# Antibody recognition of a Micromonospora dual OB protein

The target was the Dual OB-containing domain-containing protein from Micromonospora, possibly a single domain of it: MLDIIDIPLLYPQPRGHQQENWVLDSSSRWVKAGSVTPSQISALAAISGPLWKNGWHTHNGLHDCLPAERADAADGSLKLIHLGHGLNLRVFVIGENFGNPRRRVQADFHFGGVQYNITVTDPIIEGAYRDRAIGEYALGASYLTISLGERFADERCHKFVAAIIGA

The starting antibody Fv (each chain numbered sequentially, with heavy residues marked H:, light residues L: and target residues unprefixed) was: VH: QVQLVQSGAEVQKPGASVKVSCKASGYTYNFYTINWVRQATGQGLEWMGWMHLQAGSTGYAQKFQGRVTLTRNTSISTAYMELTSLRSEDTAVYYCATAGDDGDTNGGIFVYWGQGTLVTVSS VL: DIQLTQSPSSLSASVGDSVTITCRASQGINNNLAWYQQRPGKVPEVLIYAASNRISGVPSRFSGSGSGTDFTLTISSLQPEDVATYYCQKYSYDDITFGQGTRLEIK

All structures and binding effects described here were computed, not measured.

## The heavy-chain loops around target H57 to L62

The first mutant, H:A99Y/H:G100M in CDR-H3, was predicted to be harmful. Tyrosine rested against H59 as alanine had, but methionine lost the glycine's backbone hydrogen bond to H59 and only grazed its surroundings. The antibody shifted, and the salt bridge from H:D104 to R102 disappeared. Two large side chains were probably more than this spot could accommodate.

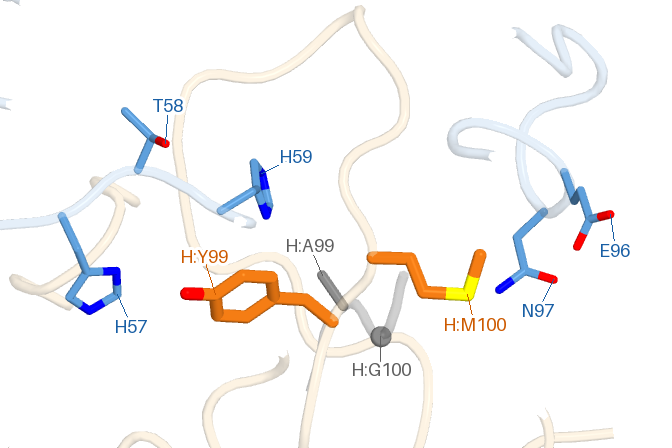
H:G100M and H:A99Y beside target H57, H59, E96 and N97, with old side chains gray, new ones orange and target residues blue. Only one of the repeated predictions is pictured each time, with dashes for its possible hydrogen bonds; the discussion ignores those that don't recur across predictions.

H:F31Y/H:T105R made the antibody more likely to bind, by the model. In CDR-H1, H:F31 had lain against L62, R90 and N117. Tyrosine kept L62 and N117, exchanged R90 for N60 and D108, and hydrogen-bonded to D108, whose carboxylate is a natural partner for a hydroxyl. In CDR-H3, H:T105 had made no stable contact, whereas the longer arginine reached T58, F152, H158 and F160 and hydrogen-bonded to T119, despite approaching the like-charged R104. Either swap could have supplied the gain, and both were carried forward in the current lead.

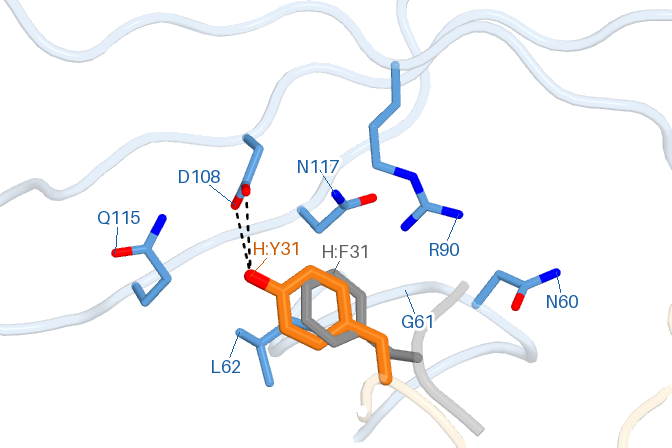
H:F31Y among target N60, L62, R90, D108 and N117.

Against that lead, H:H52L/H:V111N was predicted to be very harmful. H:H52 in CDR-H2 had both leaned on H57 and hydrogen-bonded to the backbone of G61. Leucine, with no polar side-chain atoms, preserved only the H57 contact, and nearby H:Q54 let go of L62. In CDR-H3, asparagine sat more firmly against N97 than valine had, so the damage more plausibly arose in CDR-H2.

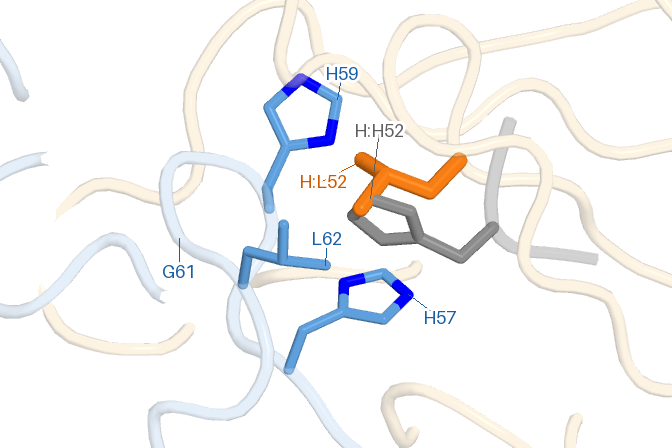
H:H52L with target H57, H59, G61 and L62.

The model rated H:Y27M/H:A99S less likely to bind. In CDR-H1, methionine gave up the tyrosine's faint touch on H59, while serine turned the alanine's equally faint touch into a hydrogen bond. Elsewhere, the bond from H:Y29 to E136 and the backbone bond from H:D101 to G95 were lost, which may have outweighed the new one.

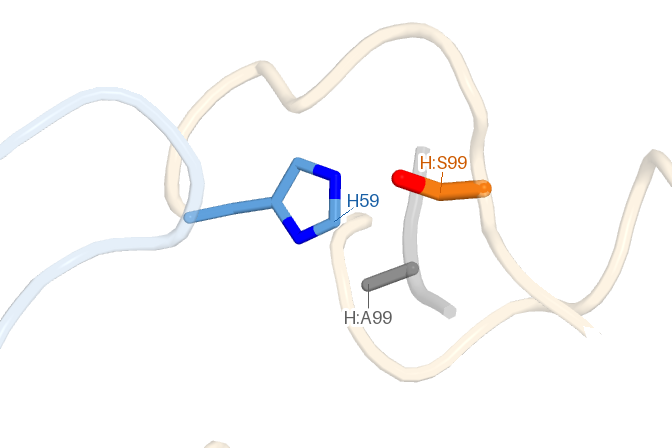
H:A99S next to target H59.

## CDR-H3 and the light chain, from target H59 to R156

H:A99L/L:D94Y was predicted to be harmful. Leucine pressed more closely on H59 than alanine had. In CDR-L3, L:D94 had formed a salt bridge with R156 and a hydrogen bond with W56; tyrosine instead lay against R156 and bonded to the H57 backbone. A neutral ring was probably a poor substitute for a carboxylate facing arginine, although the leucine may also have contributed.

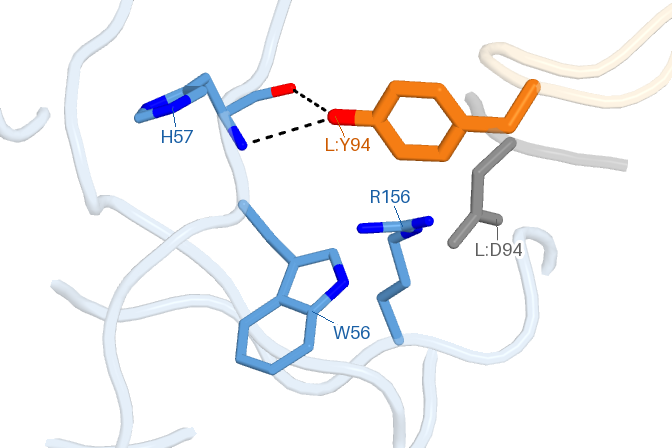
L:D94Y near target W56, H57 and R156.

With L:Y49H/L:Y93E, binding became less likely, by the model. Histidine at framework position L:49 still met F98, though with a smaller, more polar ring. In CDR-L3, L:Y93 had rested on R156, but glutamate found no lasting partner despite its complementary charge. This suggested that the broad aromatic surface served better there than an added negative charge.

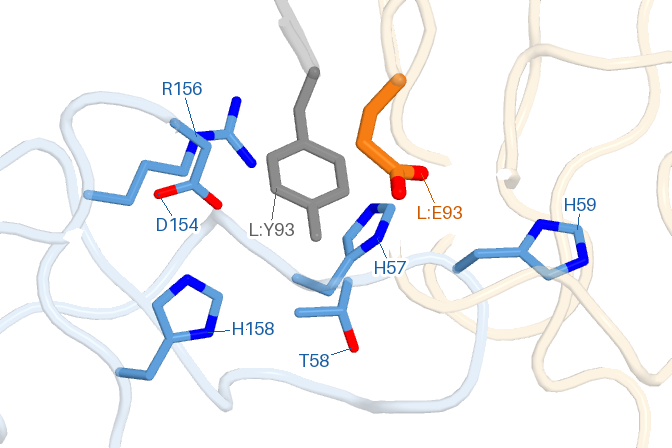
L:Y93E with target H57, D154, R156 and H158.

The mutant H:G100W/L:D94L was much less likely to bind, by the model. Tryptophan settled against H59 and F98, which glycine had only brushed, but neighboring H:D101 lost its contact with I94 and its backbone bond to G95. Leucine at L:94 forfeited both the R156 salt bridge and the W56 hydrogen bond. Bulk at H:100 and loss of the acid at L:94 had now each appeared in two setbacks, though neither had been tested alone.

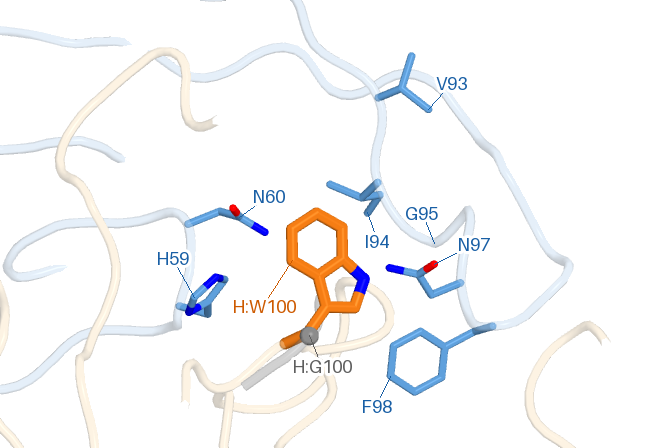
H:G100W amid target H59, I94, G95, N97 and F98.

## Aromatic contacts at target R90, E136 and F98

H:Y29H/L:S92D was predicted to be harmless, leaving the outlook about the same. In CDR-H1, H:Y29 had touched R90 and E136 and hydrogen-bonded to the latter. Histidine stayed against R90 and bonded to it instead, perhaps an even trade. In CDR-L3, serine had scarcely reached D154, and aspartate made no stable contact. Neither swap was kept.

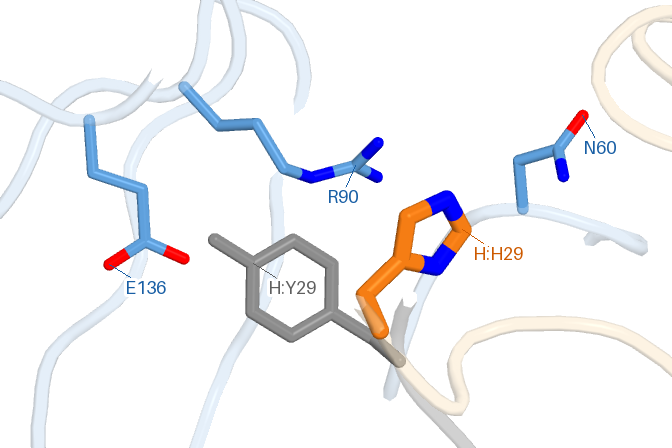
H:Y29H beside target N60, R90 and E136.

The pair H:N106Y/L:Y49F was predicted to be helpful. H:N106 in CDR-H3 had lacked a lasting contact, whereas tyrosine reached F98. Phenylalanine at L:49 stayed against that same residue, so this contact did not require a hydroxyl. Surrounding the target's hydrophobic ring with another aromatic side chain was a plausible source of the gain, though the swaps were not separated. H:Y32 also gained a backbone bond to H59, and L:S56 a bond to the E96 backbone. Both swaps joined the current lead.

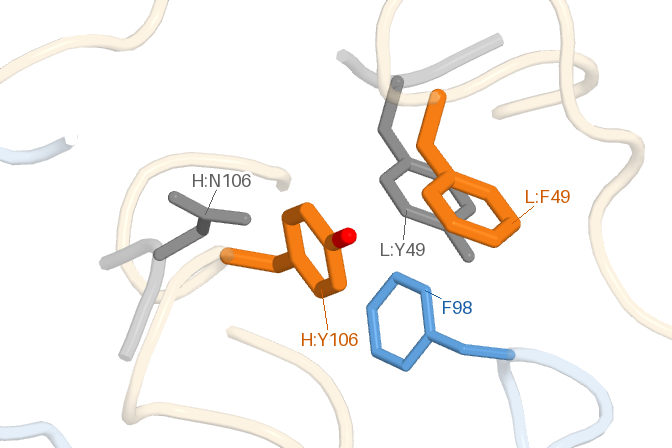
L:Y49F and H:N106Y around target F98.

Compared with this updated lead, H:Y29F/H:T33K in CDR-H1 was less likely to bind, by the model. Without its hydroxyl, the ring at H:29 lost both the E136 hydrogen bond and its contacts with R90 and E136, suggesting that a polar group held it in place. Lysine kept the threonine's backbone bond to H59, lay along that residue and bonded to the H57 backbone. Those additions came with the loss of the bonds from H:Y32 to H59 and from H:S57 to H57.

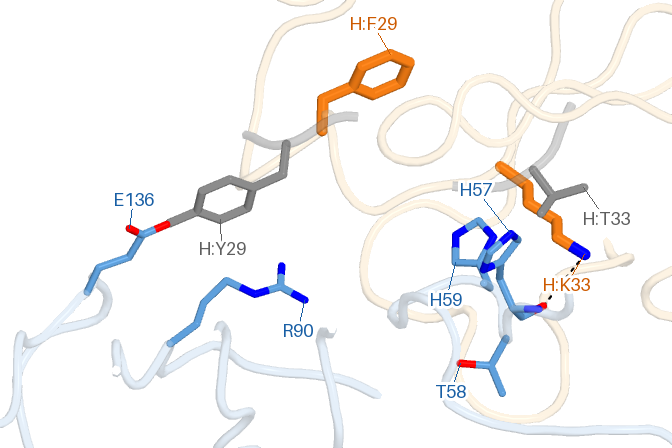
H:T33K and H:Y29F with target H57, H59, R90 and E136.

## CDR-H2 and the patch at target L62 and D108

H:Q54I/H:A55Y in CDR-H2 was predicted to be very harmful. Glutamine had rested on L62, but isoleucine made no stable contact. Tyrosine took over L62, which alanine had merely skimmed along with H57. Meanwhile H:Y31 lost its D108 hydrogen bond and its N117 contact, as though the two tyrosines were competing for one patch.

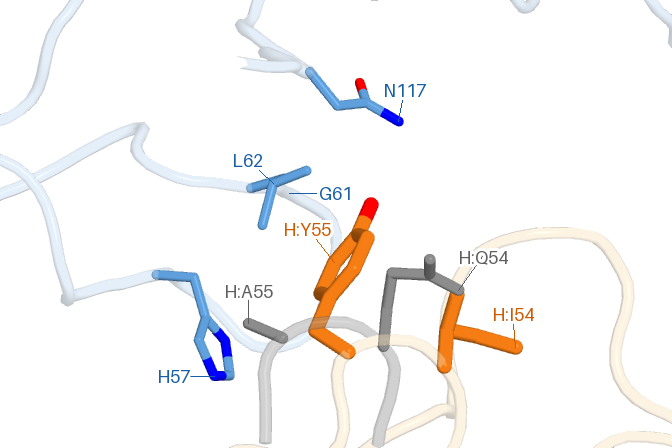
H:A55Y and H:Q54I near target H57, G61, L62 and N117.

By the model, H:Y29F/H:A55Y was less likely to bind than the current lead. Phenylalanine again lost hold of R90 and E136. The antibody shifted, and H:Y55, unlike the small alanine, spread across L62, Q115 and N117 and hydrogen-bonded to D108 and N117. Because H:Y31 lost its links to those last two residues, much of this apparent gain only replaced existing contacts.

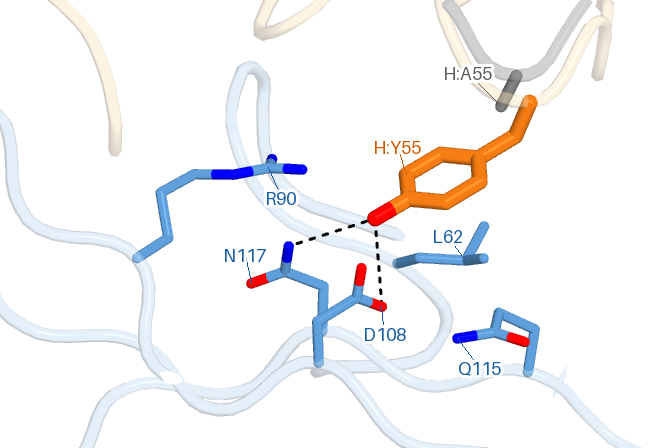
H:A55Y with target L62, D108, Q115 and N117, the old binder laid onto the new pose.

Combining H:A55Y/H:I109V was predicted to do severe harm. Valine in CDR-H3 reached F98, where isoleucine had made no steady contact, which offered no obvious reason for the decline. Tyrosine once more settled on L62 while H:Y31 lost its D108 bond and N117 contact, and H:Y29 no longer lay against E136.

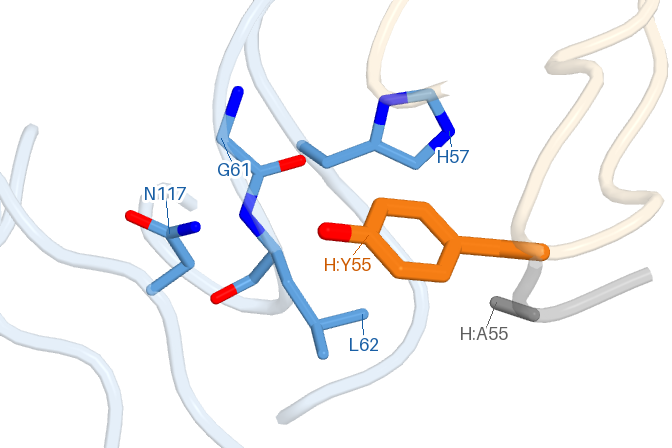
H:A55Y beside target H57, G61, L62 and N117.

H:Y32L/H:A55Y left the antibody far less likely to bind, by the model. In CDR-H1, H:Y32 had rested against H59 and shared a backbone hydrogen bond with it, whereas leucine hardly reached it. H:Y55 occupied L62, the antibody shifted, and the bonds from H:Y31 to D108 and from H:H52 to G61 broke. Every mutant containing H:A55Y had lost that H:Y31 bond, implicating the shared swap without isolating it.

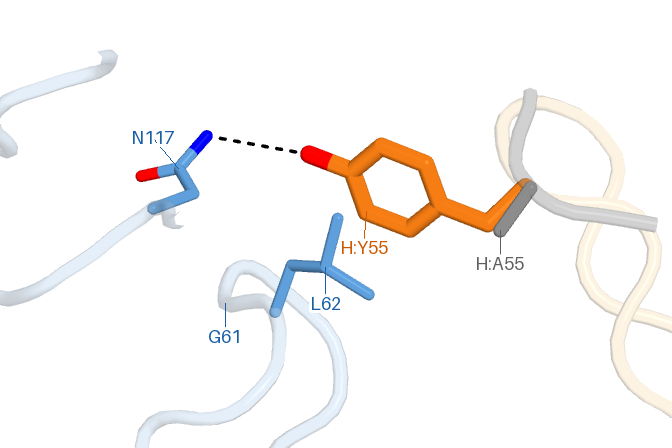
H:A55Y with target G61, L62 and N117, the old binder superimposed on the new pose.

## The whole interface

The best design carried H:F31Y/H:T105R/H:N106Y/L:Y49F. By the model, it was far more likely to bind than the starting antibody, and its interface was predicted with moderate confidence.

Its sequence was: VH: QVQLVQSGAEVQKPGASVKVSCKASGYTYNYYTINWVRQATGQGLEWMGWMHLQAGSTGYAQKFQGRVTLTRNTSISTAYMELTSLRSEDTAVYYCATAGDDGDRYGGIFVYWGQGTLVTVSS VL: DIQLTQSPSSLSASVGDSVTITCRASQGINNNLAWYQQRPGKVPEVLIFAASNRISGVPSRFSGSGSGTDFTLTISSLQPEDVATYYCQKYSYDDITFGQGTRLEIK

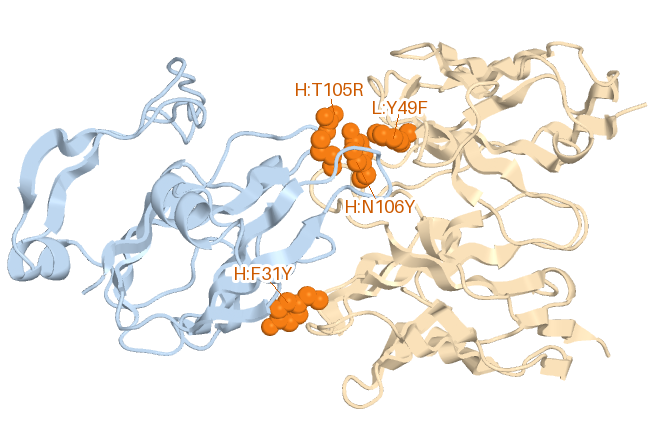
The final complex, with the target pale blue, the binder pale orange and side chains that differ from the start as orange spheres.

The predictions favored a binder that held two target loops, H57 to L62 and G95 to G99, along with the nearby strands. On the first loop, they favored H:Y32 and H:T33 bonding through their backbones to H59, and a polar H:H52 bonding to G61. On the second, they favored hydrophobic side chains around F98 (H:Y106, L:F49 and L:I55), with H:D101 and L:S56 bonding to the target backbone.

The strands suited rings that could hydrogen-bond: tyrosine at H:31 for D108, and tyrosine or histidine at H:29 near R90 and E136. In the best design, H:D102, H:D104 and L:D94 paired with target arginines, L:Y93 rested on R156, and the long H:R105 reached F152.

Although swaps always came in pairs, the predictions argued against enlarging H:A55, H:A99 or H:G100, and against removing the polar groups at H:29 and H:52 or the charge at L:94. Added contacts tended to be favored where a position had been idle, and disfavored where they displaced an established hydrogen bond.